Reading an antibody interface on a YegP family protein

The surface this antibody covered lay across the strands and adjoining loops of a bacterial YegP family protein. It offered a greasy patch built around phenylalanines, bordered by arginines, glutamates and a lysine.

Target sequence: MSAYFKLFKASNGQYFFTLHSSGNHETVLNASETYHTKQGAQNGIDSVKSNAPAASNYTKQTDASGQYRFRLQAQNNKAIGVSEAYTTAQNRDNGITWVMNNAPGATTVDHT

Starting antibody Fv: VH: QVQLVQSGAEVKKPGSSVKVSCKASGYTLYLDVINWVRQAPGQGLEWMGRVFLLLGVTDYAEKFKKRVTITADKSTSTAYMELSSLRSEDTAVYYCARAKGLNRGLDYWGQGTLVTVSS VL: EIVLTQSPDFQSVTPKEKVTITCSANSAVENFYWYQQKPDQSPKLWVHGTSKRYSGVPSRFSGSGSGTDFTLTINSLEAEDAATYYCHHVEDFSSTFGGGTKVEIK

This is the structural model for those sequences.
Amino acid sequence: MSAYFKLFKASNGQYFFTLHSSGNHETVLNASETYHTKQGAQNGIDSVKSNAPAASNYTKQTDASGQYRFRLQAQNNKAIGVSEAYTTAQNRDNGITWVMNNAPGATTVDHT
Amino acid sequence: QVQLVQSGAEVKKPGSSVKVSCKASGYTLYLDVINWVRQAPGQGLEWMGRVFLLLGVTDYAEKFKKRVTITADKSTSTAYMELSSLRSEDTAVYYCARAKGLNRGLDYWGQGTLVTVSS
Amino acid sequence: EIVLTQSPDFQSVTPKEKVTITCSANSAVENFYWYQQKPDQSPKLWVHGTSKRYSGVPSRFSGSGSGTDFTLTINSLEAEDAATYYCHHVEDFSSTFGGGTKVEIK
């Protein structure tokens, strides 16, 4: 039921985050960029939490291979999170709903 | 369907380097993670490393860390693996394989590239 | 480094009999997978998320386990199931495979 973010320090010294379902630990959303500082990545997490509840902040994509994705945008229309690929549009749409409902209350696990 | 097409077989001398390419055909480059896995003749699978294509972030197996370089070109949806200081023990089939994200399984595999290292 | 130890290395099994393959990790893993590989072919993702059959995988295959101990079961072996099976873990910055289990038809 619950959700959590993981916060990482990459091998190049930059930071990024992922959002997971606690039930199966699957990644639902990834940061759309890396951050120079840990605080920058934490600010990105906070932005996901604050923007997640509004359906208008999501855009949907379908690629040439028939895979479905979504992006979550901040108020300035900059993407802050990007989903993994889904094989159906319905599962992609279910993923959006899940993020809307679960990201705001998610905790952060620090893996840095 | 995602298709991964690898460069052709190579014969190399000890001490040289090899660079294998892996092109994702028919899809837009996004959050995929391209992994490199090798298999020596009659042996098991051995993970070498990966690149998270969107972010350009790489991870390497400790065994290969000093000799392998994994790169990606998002504009061409192509990943590369370069292995230097080749030895006869590096004779293997080298696979690229896609994961749809971090901590995911390898759901699409390239056809493999045979690299033969002989004096 | 997490080491995956598969057992057995090899099984020769009568058709319709049950096959059990085990994979043990030297420390707990969360992201666990099984692959099938036939001679001269690329591996195929067979079971993901420990227990979820990948698309097209027959229902006679099942995966189970958690923590350090995982099992792949074929409850009634068919001829086309003869292959080598690999376990695999993925953690944040590392990944390893088990040594493989070759299954043959007796």

The structures and all effects on binding described here were a model's predictions, presumably reasonable guesses, but never measurements. Numbering ran sequentially along each chain, and binder residues are marked VH or VL.

In the starting design, VH CDR-H2 and VL F93 lay over the patch around target F8 and F16. Salt bridges joined VH D32 to target R69, VH R104 to target E26 and E84, and VL D92 to target K6. Each mutant was built on and compared with the template, meaning the best design so far.

VH D32S, in CDR-H1, sharply decreased predicted affinity. The aspartate had paired with target R69, and with serine there was no reliable model of the complex. A short, neutral side chain presumably could not replace that charge pairing.

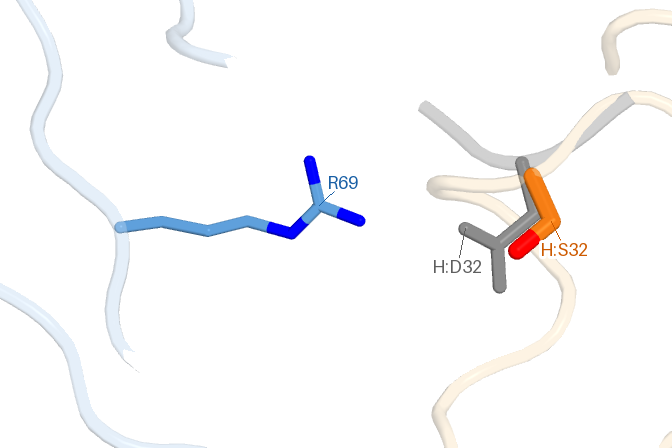
VH D32S beside target R69, with the old side chain in gray, the new one in orange and the target in blue. Only one of the repeated predictions is pictured each time, with dashes for its possible hydrogen bonds; the text counts only contacts that most of the models share.

VH V57L, in CDR-H2, outperformed the template in silico by a wide margin. Valine had rested on target A10, whereas the longer leucine reached target F16, whose ring probably offered a better hydrophobic surface. VH Q1 also gained a backbone hydrogen bond with target S65, while VH L31 left target V82 and VH T58 lost its bond to target S11. This mutant became the template.

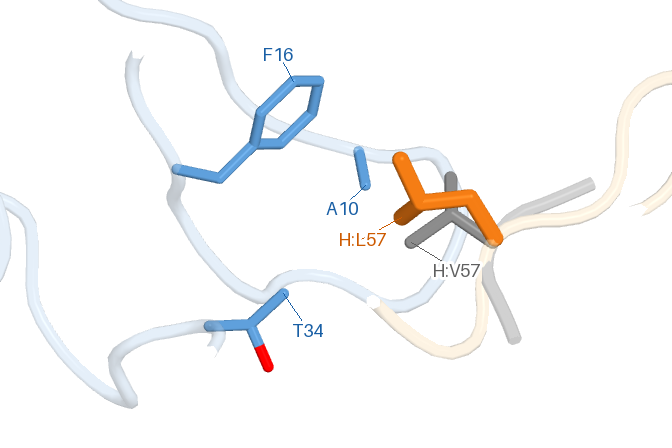
VH V57L with target A10, F16 and T34.

Next door, VH G56N was predicted to destabilize the complex badly. Glycine had only grazed target N12, and asparagine found no lasting partner. The contacts did not explain the loss, though the loop may have needed a backbone shape that glycine adopts easily.

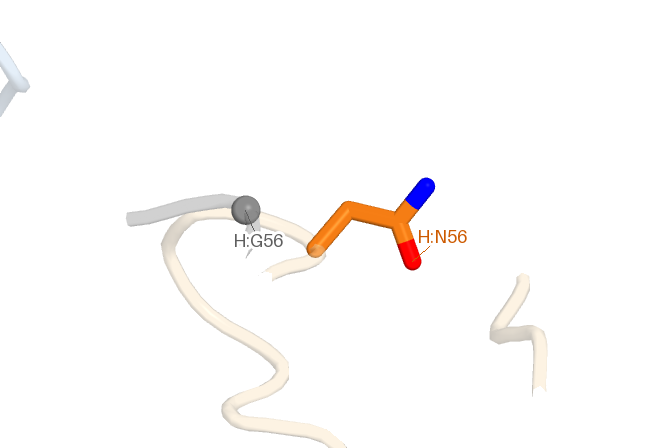
VH G56N, with no target residue near enough to draw.

With VH L55K, predicted affinity fell steeply. This CDR-H2 leucine had nestled against target F16, A31, E33 and T34, and the lysine mutant could not be placed with confidence. Despite the nearby glutamate, the site seemed to suit a nonpolar side chain better than a charged one.

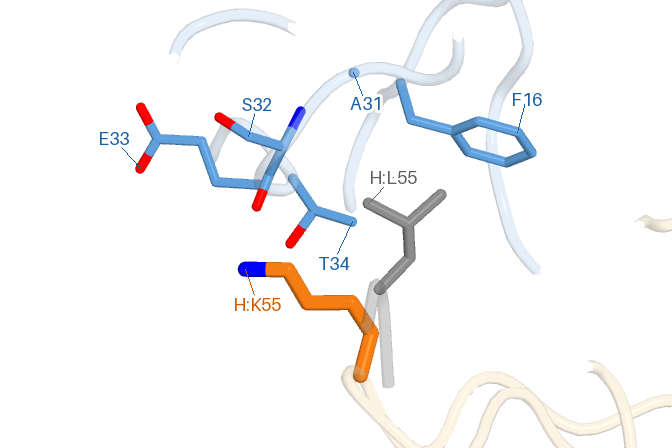
VH L55K laid onto the template's pose, with target F16, A31, S32, E33 and T34.

VH L31N, in CDR-H1, underperformed in silico. Leucine had leaned on target R69, while asparagine hydrogen-bonded to that arginine and to the backbone of target S83. Among other shifts, VL D92 stopped packing against target F8. The new polar bonds apparently did not repay what was lost.

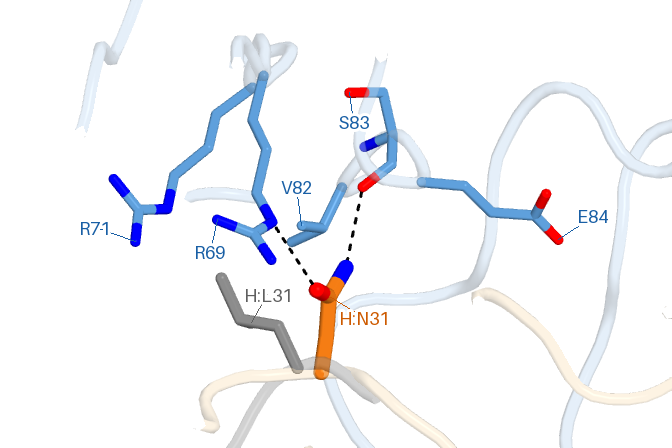
VH L31N with target R69, R71, V82, S83 and E84.

VH L31M also decreased predicted affinity. Methionine kept the contact with target R69 and added target V82, but VL D92 again lost its packing on target F8. Hydrophobicity alone was evidently not enough, which suggested that leucine's shape mattered.

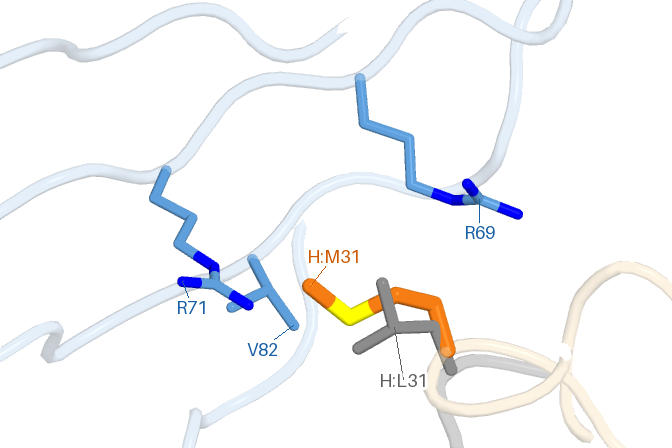
VH L31M with target R69, R71 and V82.

For VH Y30F, the computed result was a large loss of affinity. This CDR-H1 tyrosine only brushed target R71 in the template, and phenylalanine made no consistent contact. The hydroxyl had bonded to that arginine in the starting design and may still have helped, but so light a touch hardly accounted for the drop.

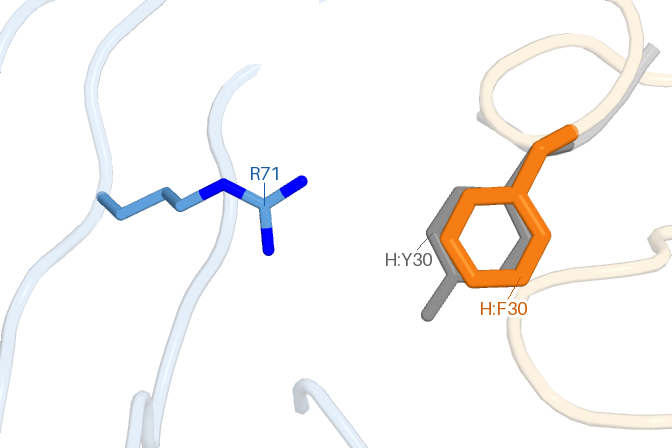
VH Y30F beside target R71.

VH L55V fell far short of the template in silico. Valine still touched target F16, E33 and T34, but no longer A31. The shorter side chain, branched closer to the backbone, probably filled the site less well.

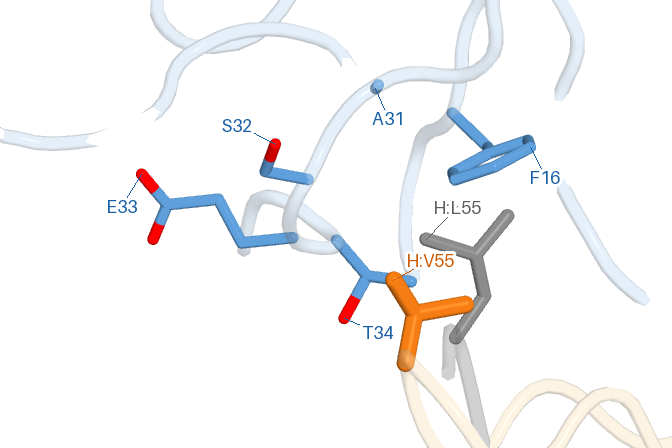
VH L55V with target F16, A31, S32, E33 and T34.

VL F93R, in CDR-L3, was predicted to destabilize the complex strongly. Phenylalanine had packed against both target F8 and F16. Arginine traded that for a hydrogen bond to the backbone of target K9, and VH F52 came away from target N30. The exchange probably left the aromatic patch poorly covered.

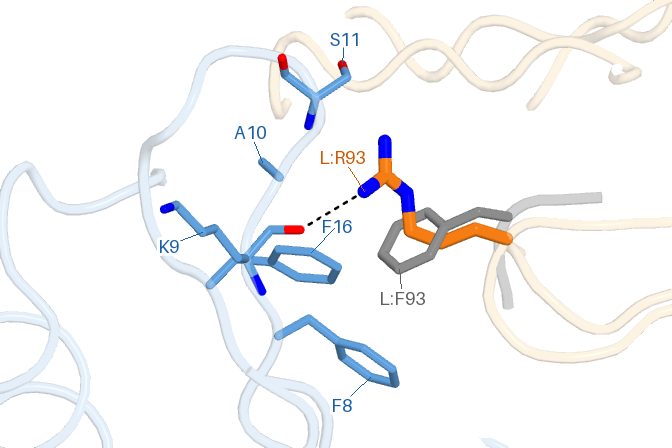
VL F93R with target F8, K9, A10, S11 and F16.

Predicted affinity dropped heavily with VH L54G. The CDR-H2 leucine had lain against target S32, and without it no dependable binding pose emerged. Glycine removed the packing and may also have loosened the loop that carried VH L55 and L57.

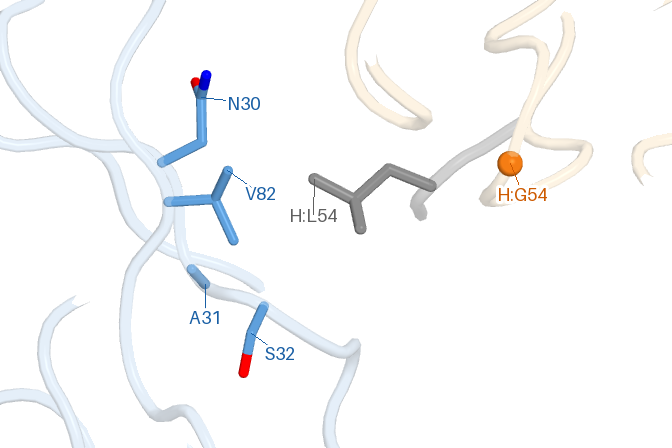
VH L54G laid onto the template's pose, with target N30, A31, S32 and V82.

VH R98A, at the base of CDR-H3, greatly underperformed in silico. The arginine had sat near target R69, an apparent repulsion, yet the alanine mutant gave no trustworthy complex. That contact could not explain the result. Arginine here often supports the antibody's own loops, a role that may have outweighed the nearby like charge.

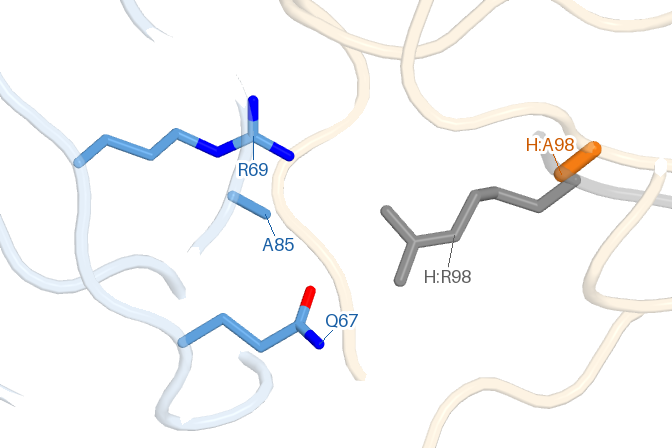
VH R98A with target Q67, R69 and A85.

VH L31I brought a large decrease in predicted affinity. Isoleucine left target R69 for target N30, V82 and E84, while VH F52 lost target N30 and VL D92 lost its packing on target F8. As with asparagine and methionine, new local contacts came with losses elsewhere, hinting that leucine seated the whole binder better.

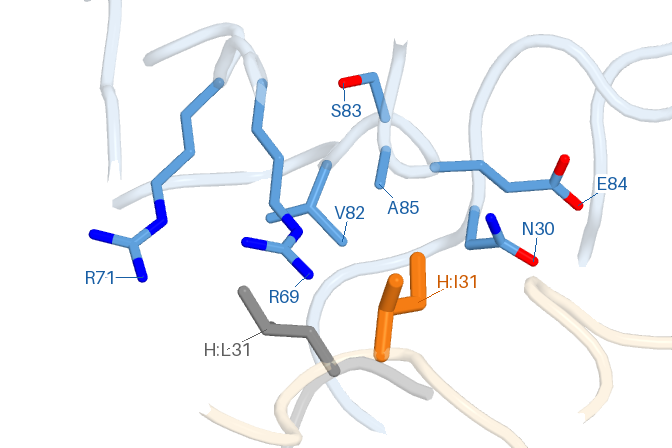
VH L31I with target N30, R69, R71, V82, S83, E84 and A85.

VH L55M was predicted to destabilize the complex severely. Leucine's fit against target F16, A31, E33 and T34 gave way to an uncertain pose. Taken with lysine and valine, this suggested that the site selected for leucine's length and branching as well as its greasiness.

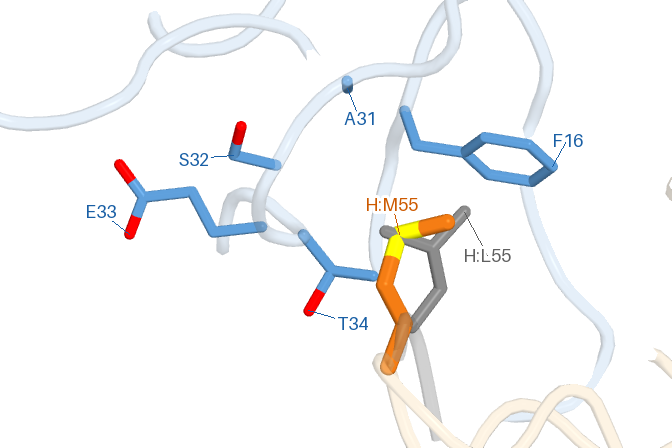
VH L55M with target F16, A31, S32, E33 and T34.

VH D32N lowered predicted affinity greatly. Asparagine, nearly the same shape as aspartate, hydrogen-bonded to target R69 but could not form the salt bridge. Together with the serine mutant, it pointed to the negative charge as the important feature.

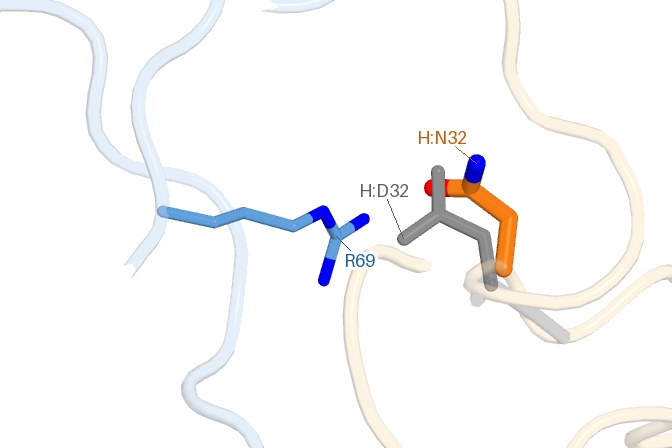
VH D32N beside target R69.

VH R104H, in CDR-H3, increased predicted affinity. Histidine gave up arginine's salt bridges with target E26 and E84, but still packed against both and hydrogen-bonded to the backbone of target T27. Meanwhile, VH K100 formed a salt bridge with target E84 and gained packing and a backbone hydrogen bond with target A85. The compact ring may have made room for the lysine to take over. This substitution was kept.

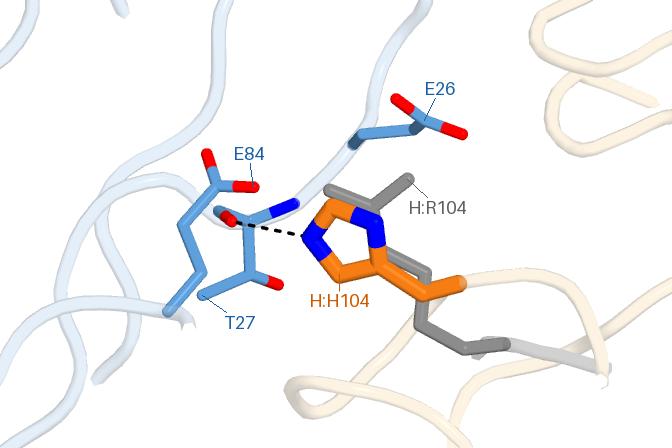
VH R104H with target E26, T27 and E84.

The best design overall carried VH V57L/R104H. It far outperformed the starting antibody in silico, and its interface was modelled with confidence.

Final antibody Fv: VH: QVQLVQSGAEVKKPGSSVKVSCKASGYTLYLDVINWVRQAPGQGLEWMGRVFLLLGLTDYAEKFKKRVTITADKSTSTAYMELSSLRSEDTAVYYCARAKGLNHGLDYWGQGTLVTVSS VL: EIVLTQSPDFQSVTPKEKVTITCSANSAVENFYWYQQKPDQSPKLWVHGTSKRYSGVPSRFSGSGSGTDFTLTINSLEAEDAATYYCHHVEDFSSTFGGGTKVEIK

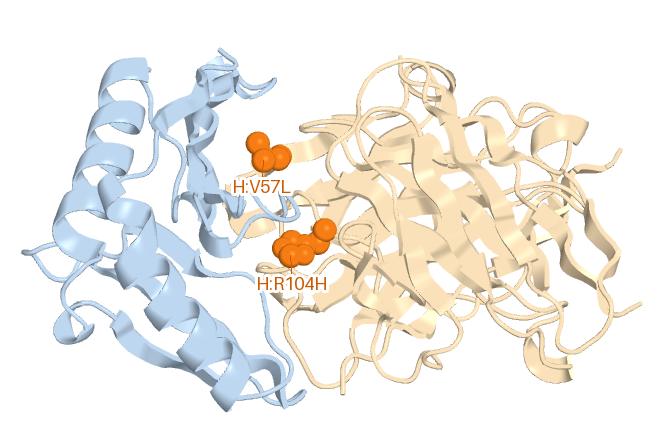
The final complex, with the target in pale blue, the binder in pale orange and the side chains at VH 57 and 104 as orange spheres.

Across these mutants, the predictions favored a close-fitting hydrophobic cover over target F8 and F16, with phenylalanine at VL 93 and leucines at VH 55 and 57, flanked by VH L54. At target R69, they favored a negative charge at VH 32 and leucine at VH 31. Near target E26 and E84, they preferred histidine to arginine at VH 104, with VH K100 supplying the salt bridge. VH Y30, G56 and R98 were best left alone, although their contacts gave little sign of it.

The changes to avoid, by these predictions, were putting charge on the aromatic patch, neutralizing VH D32, and treating other hydrophobic side chains as interchangeable with leucine. Extra hydrogen bonds or contacts did not by themselves raise predicted affinity.